# Shaping a minibinder against a Bacillus YslB protein

A tryptophan on one of the target's helices was the most distinctive residue of the site studied here, which spanned helices, strands and loops. The target was a YslB family protein from Bacillus, possibly a single domain of it, and the binder was an 85-residue minibinder. All structures and binding outcomes were computed rather than measured.

Target sequence: MKQSSVKDQLSQFEHLHTSGIAYELIREILIPDLLGQELPSILYWSGKNIARKYPLSTIEEIIQFFKDAGWGELSILEQKSSEIQFELSGDFITARNQSRKGVSYQLEAGFIAQQIEFIQQMLTEAFEEQKKRHNKVLFTARWDKKDPLI

Starting binder: SDEERAKKEAAEAEVRLKKNMKETLKRYVRDTRNSKKLSEEEKKAALKFTSDLSKIVKGMEPYLPALLLPVARTQSRPRKFRGEN

Predicted starting complex, target first:
Amino acid sequence: MKQSSVKDQLSQFEHLHTSGIAYELIREILIPDLLGQELPSILYWSGKNIARKYPLSTIEEIIQFFKDAGWGELSILEQKSSEIQFELSGDFITARNQSRKGVSYQLEAGFIAQQIEFIQQMLTEAFEEQKKRHNKVLFTARWDKKDPLI
Amino acid sequence: SDEERAKKEAAEAEVRLKKNMKETLKRYVRDTRNSKKLSEEEKKAALKFTSDLSKIVKGMEPYLPALLLPVARTQSRPRKFRGEN
């Protein structure tokens, strides 16, 4: 890895704005065209890799990252002993539901999984469920207390 | 074994991914060249973009095994819920 962290590299872009079309062209047209059948699995792994390069310490930081990255408004729906449920909404979520099929949120799921794994110190996986009628995406992060990382 | 299955799945995924990326880039080039709506300047820019993307994809090919094995290992583990308890 180069000397500068991903956080340092991304900080240079905090004041820049991009159009929704520019973002969507890369995220939902170019990348899916290139990756084809492997898209969901690569996105999930890539989300984990982003989290490893951009580690966060709290759920509130995860929520803020979603806003900063343009991924949408993330909130905690329910928190249980071995599971946290998140709900994602936003203009991209709504727009994708109106005009598209086959959208994958595995990037966000992998990011959440890895960040929760850091926070909980337990092996964590995350699952997406798209609530298209309500323009929401549910992410369920689950860990097993019997599988500590450290 | 699960590790042997993961290696086989990673190799199969590598073949599918390379084929899909190659076919997609060929289609981008063909569609750009055949466009009746793009100006010559727009075609030149789109072909330049596609050429640059092709170089990136080619540079990634040696690293695909290292990318795909962790992905296959994740998928080869049981999908069992790791429980609330």

Each candidate was made from the working design, the best so far, and compared with it. The starting binder had no reliably modelled position on the target.

## 1. R27I

This change replaced Arg27, in the binder's first helix, with a branched hydrocarbon; the arginine had no assignable contacts. R27I was a probable impairment to binding and was dropped. The binder still could not be placed reliably, so no structural reason emerged.

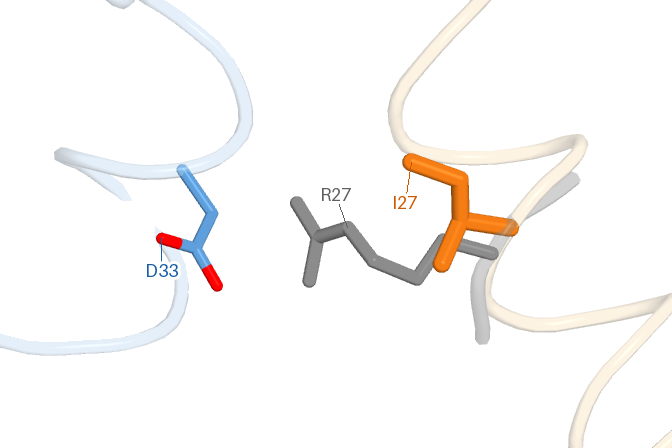
R27I near target Asp33, with the old side chain gray, the new one orange and target residues blue. In every panel, a dashed line is a polar contact in that particular model; the discussion ignores those that don't recur across predictions.

## 2. N20A

Asn20, also in the first helix and without known partners, lost its amide. N20A was predicted to be detrimental and was discarded. Alanine cannot make side-chain hydrogen bonds, but the placement remained too uncertain to blame that.

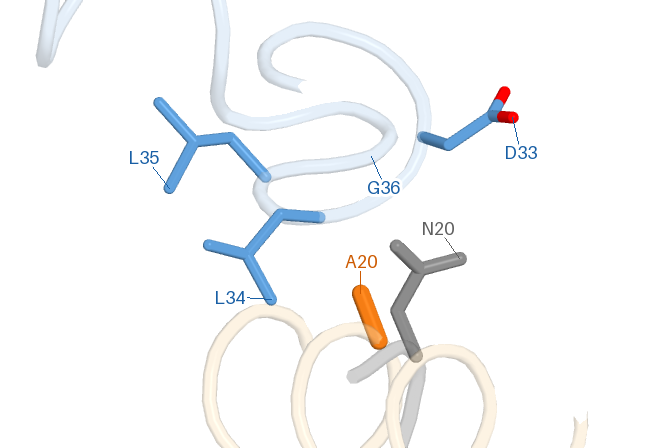
N20A with target Asp33, Leu34, Leu35 and Gly36.

## 3. Y28I

Isoleucine replaced Tyr28, another first-helix residue with undefined contacts. Y28I presumably made the binder inferior to the working design. The ring and hydroxyl were gone, but no dependable complex showed whether that mattered.

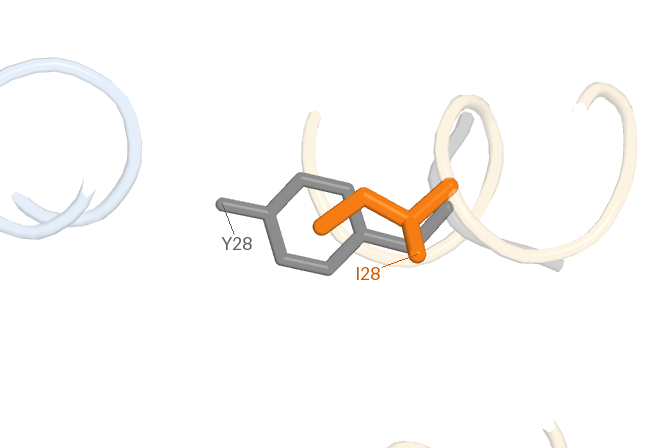
Y28I, with the old binder laid onto the new pose and no target residue close enough to draw.

## 4. M21T

Met21 in the first helix, likewise without an established partner, became a shorter, polar threonine. M21T likely made a looser binder, and the starting sequence was retained. The complex again stayed unresolved.

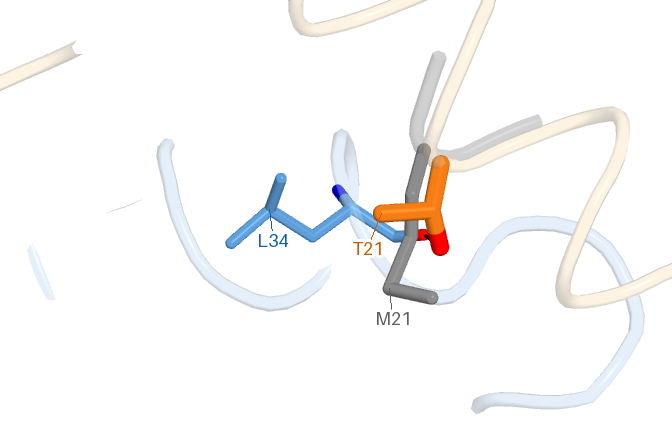
M21T beside target Leu34.

## 5. K26E/Q75M

This candidate reversed the charge of Lys26 in the first helix and replaced Gln75 in the second; neither had defined contacts. The pair gave a large predicted improvement and became the working design.

The binder now had a credible position. Met75 lay against target Ser41 and Tyr44, while Glu26 made no lasting target contact. A flexible, nonpolar methionine plausibly suited the tyrosine ring, but neither change was tried alone, and Glu26 could have helped indirectly.

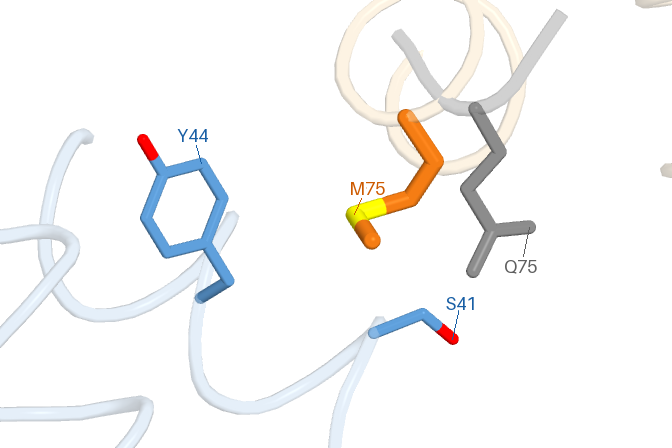
Q75M with target Ser41 and Tyr44.

## 6. L25F/R27E

In the binder's first helix, Leu25 only grazed target Leu34, and Arg27 formed a salt bridge with target Asp33. L25F/R27E was computed to be detrimental and was set aside.

Phe25 rested on Leu34, but Glu27 disengaged, as might be expected of an acid facing another acid. Binder Thr74 and Pro78 gained packing, while Leu53, Leu68 and Phe81 lost theirs. Either change could have caused the decline.

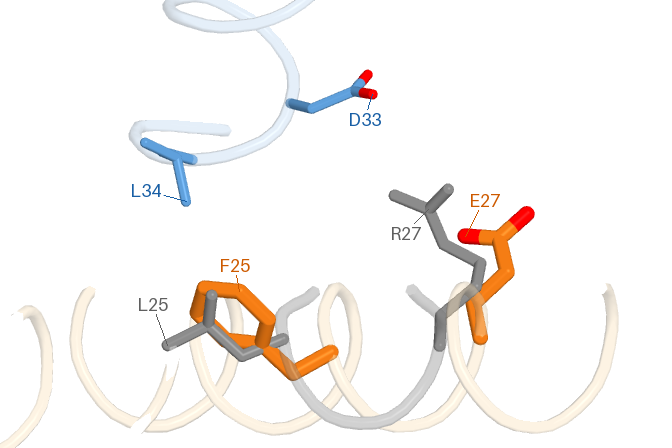
L25F/R27E with target Asp33 and Leu34.

## 7. R16Q/Y28H

Binder Arg16 lay against target Gln37 and paired with Glu38. Further along the same helix, Tyr28 touched target Leu30 and hydrogen-bonded to Asp33. R16Q/Y28H presumably left the binder far inferior to the working design.

The complex could no longer be modelled reliably. Glutamine lacked arginine's charge and histidine lacked tyrosine's reach, so two attachments may have failed together, though their shares could not be separated.

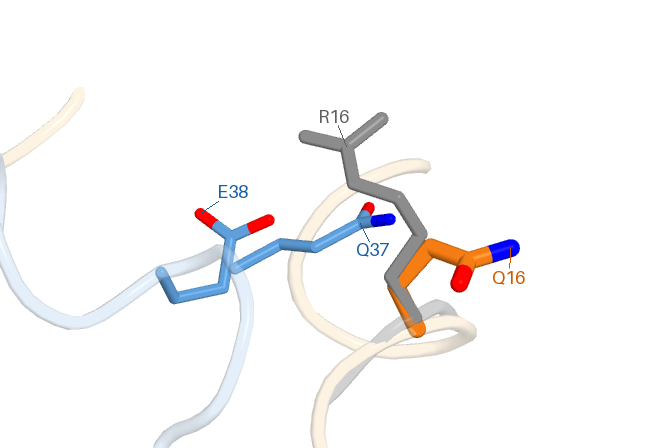
R16Q with target Gln37 and Glu38.

## 8. A13K

Ala13, in the binder's first helix, sat against target Glu38. A13K likely made a much looser binder and was rejected.

No trustworthy placement survived. Although lysine complements glutamate in charge, its long side chain may not have fitted where a methyl group had sufficed.

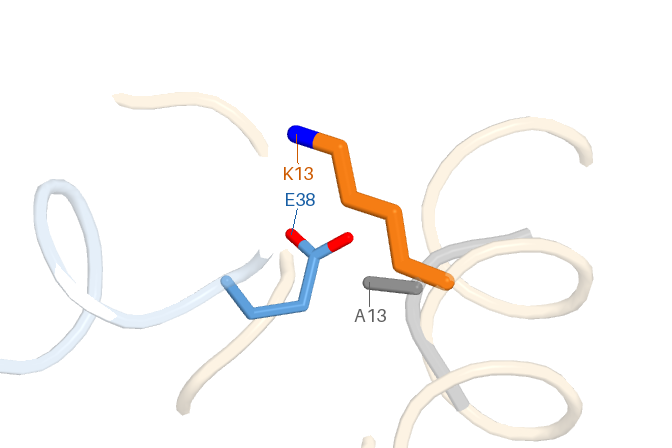
A13K beside target Glu38.

## 9. A13V

The same alanine, still against target Glu38, was replaced by valine. The result was a probable impairment, so alanine stayed.

Val13 kept the contact, but binder Arg16 no longer rested on target Gln37. Taken with the lysine result, this suggested that position 13 had little spare room.

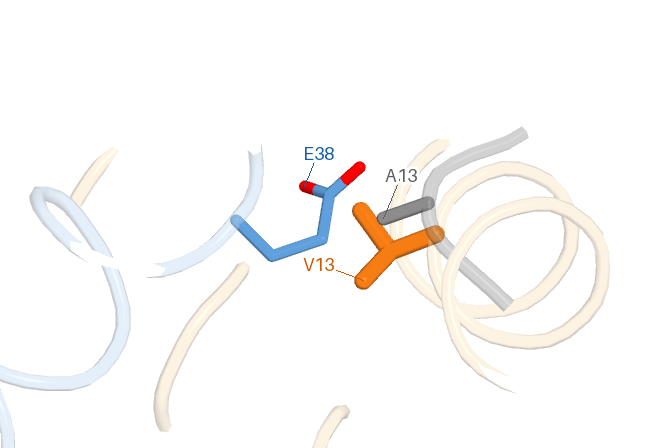
A13V beside target Glu38.

## 10. R16K

This change preserved the positive charge of binder Arg16, which touched target Gln37 and made a salt bridge with Glu38. For predicted binding, R16K was detrimental and was not kept.

Lys16 merely brushed both residues, and binder Leu17 lost its contact with Glu38. New packing by binder Pro78 and Arg82 did not compensate. Charge alone seemed insufficient: arginine's reach and broad guanidinium group, which glutamine also lacked, probably mattered.

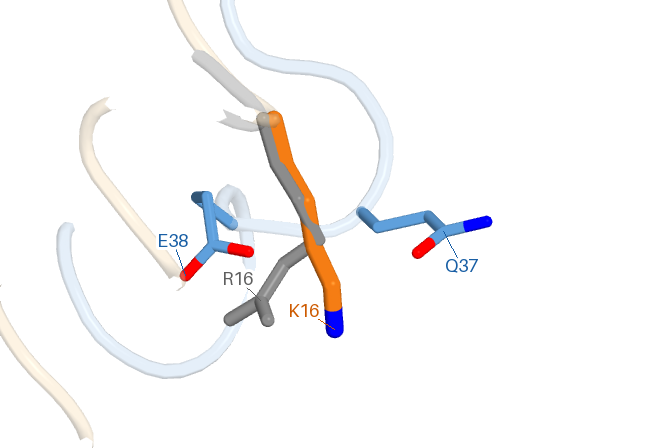
R16K with target Gln37 and Glu38.

## 11. R27N/R77A

Binder Arg27 paired with target Asp33. In the second helix, Arg77 paired with target Glu125 and touched Leu123, while lying near the like-charged Lys48. R27N/R77A presumably made the binder far inferior to the working design.

Neither replacement held a steady target contact. Losing two salt bridges probably outweighed any relief of repulsion from Lys48, although the individual costs were unknown.

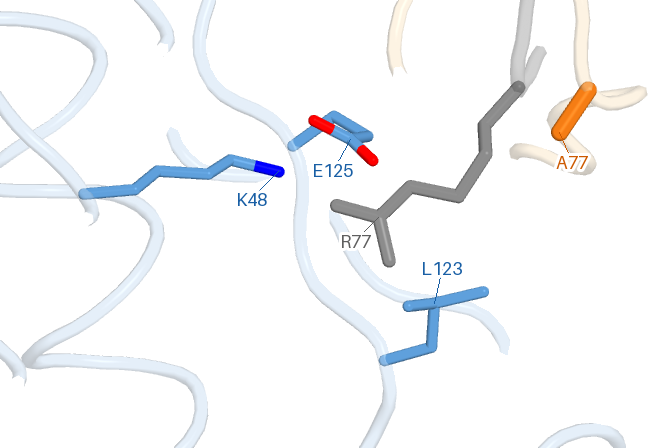
R77A with target Lys48, Leu123 and Glu125.

## 12. Y28W/R82L

Binder Tyr28 touched target Leu30 and hydrogen-bonded to Asp33, whereas Arg82, in the terminal loop, had no stable target partner. Y28W/R82L likely gave a looser binder and was dropped.

Trp28 covered Leu30 and Leu34, Leu82 reached target Phe127, and binder Pro78 met Glu125, but the hydrogen bond to Asp33 disappeared. Extra packing may not have repaid that loss. Isoleucine, histidine and tryptophan all lacked tyrosine's hydroxyl, though this pair did not isolate its role.

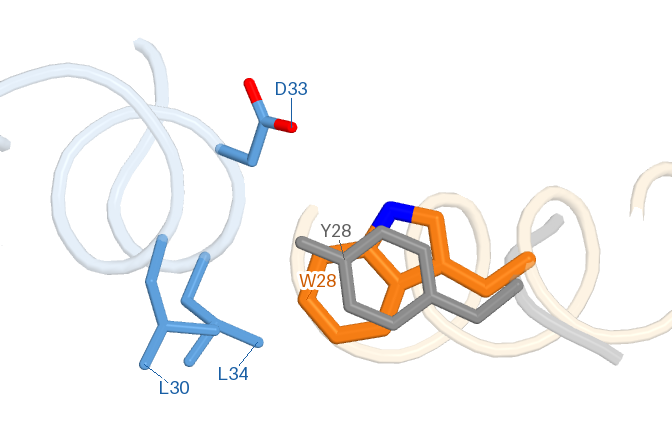
Y28W with target Leu30, Asp33 and Leu34.

## 13. F81G

Phe81, in the binder's terminal loop, lay against target Arg142. F81G was a probable impairment and was discarded.

Gly81 made no persistent contact. An aromatic face can pack well against arginine, and removing it probably cost the loop an anchor while adding flexibility.

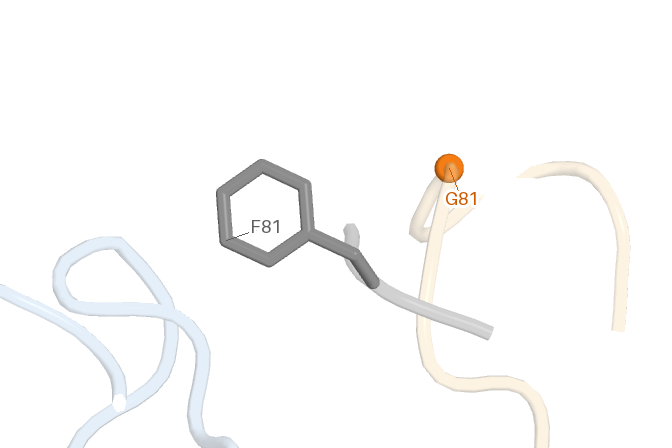
F81G, with the old binder laid onto the new pose and no target residue near enough to draw.

## 14. F81Q/E84N

This candidate replaced binder Phe81, the partner of target Arg142, together with Glu84, a loop residue with no steady target contact. The pair was predicted to be detrimental, and the working design stood.

Neither amide engaged the target. As with glycine, loss of the ring was the likely cause, though an effect of E84N could not be excluded.

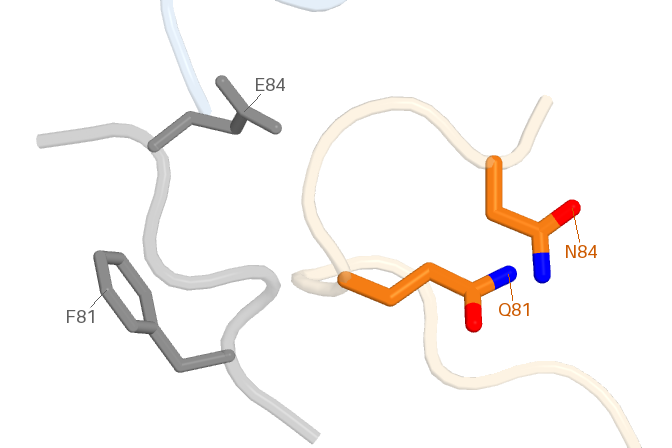
F81Q/E84N, with the old binder laid onto the new pose and no target residue within drawing range.

## 15. P70Q

Pro70, in the binder's second helix, rested on target Trp45. P70Q presumably made the binder superior to the working design, and it was carried forward.

Gln70 preserved the packing and added a hydrogen bond to Trp45. Binder Pro78 and Arg82 also gained contacts with target Glu125 and Phe127, respectively. Glutamine probably suited an indole that offered both a flat face and a polar NH, and removing proline may have regularized the helix.

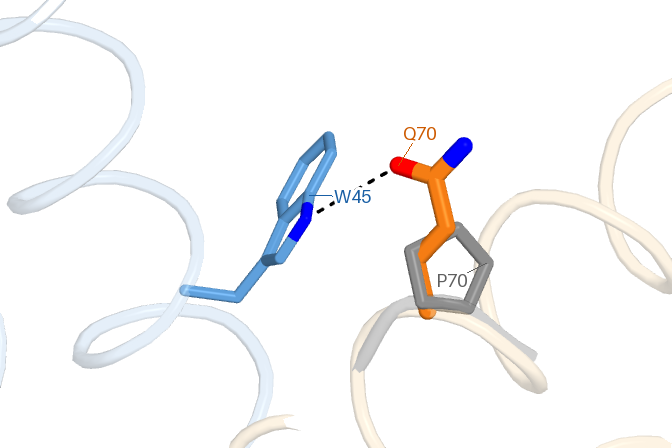
P70Q beside target Trp45.

## 16. P78R

Pro78, further along the binder's second helix, touched target Glu125. P78R likely made a tighter binder and joined the working design.

Arg78 lay against target Tyr44, Glu125 and Phe127, and hydrogen-bonded to Gln106 and the backbone of Ala126. Binder Arg77 lost packing on Glu125 but gained a hydrogen bond to the backbone of target Thr124. Arginine's length and multiple donors apparently let it span target helix and strand, as proline could not.

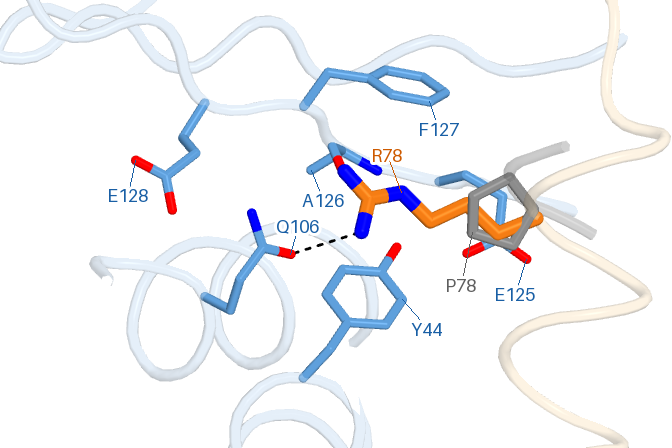
P78R with target Tyr44, Gln106, Glu125, Ala126, Phe127 and Glu128.

## 17. L17Y

Leu17, in the binder's first helix, fitted against target Leu35 and Glu38. L17Y brought a large predicted impairment and was rejected.

Tyr17 only skimmed Leu34, Leu35 and Glu38. Binder Tyr28 lost its packing on target Leu30 and Asp33, and Leu68 lost Ile42. The larger, rigid ring probably fitted poorly and disturbed the seating of both helices.

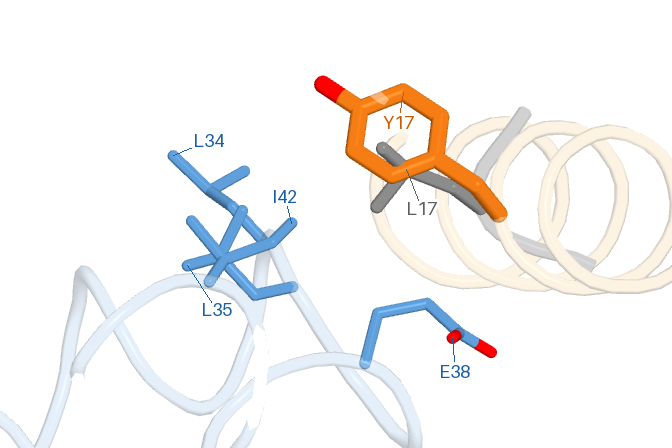
L17Y with target Leu34, Leu35, Glu38 and Ile42.

## The resulting design

The best design overall was candidate 16, carrying K26E/P70Q/Q75M/P78R. It was predicted to bind far better than the starting sequence, with a confidently modelled interface.

Final binder: SDEERAKKEAAEAEVRLKKNMKETLERYVRDTRNSKKLSEEEKKAALKFTSDLSKIVKGMEPYLPALLLQVARTMSRRRKFRGEN

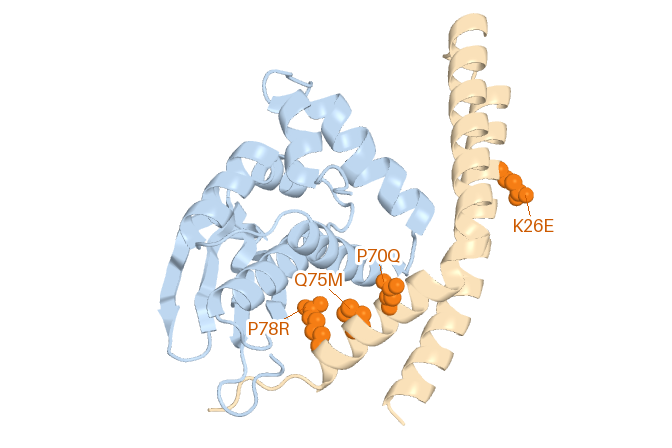
The final complex, with the target pale blue, the binder pale orange and side chains differing from the start as orange spheres.

## What the target wanted

Along the binder's first helix, the predictions favored a small alanine at 13, arginine at 16 and leucine at 17, all against target Glu38. Target Asp33 was met by the charge of Arg27 and the hydroxyl of Tyr28, while binder Asn20 and Thr24 hydrogen-bonded to the target backbone there.

In the second helix, the predictions favored glutamine at 70 against target Trp45 and methionine at 75 against Ser41 and Tyr44, although methionine was introduced only alongside Glu26. Binder Phe49, Leu53, Leu67, Leu68, Val71 and Thr74 supplied further packing but were never varied. Toward the target's strands, arginines were favored at 77, pairing with Glu117 and Glu125, and at 78, combining aromatic packing with hydrogen bonds. An aromatic ring was preferred at 81, where it finally touched target Glu125, Phe127, Arg142, Trp143 and Asp144.

The predictions argued against added bulk at 13 or 17, lysine in place of Arg16, removal of the arginines facing acidic residues, loss of the ring at 81, and trading a well-placed hydrogen bond for more hydrophobic surface.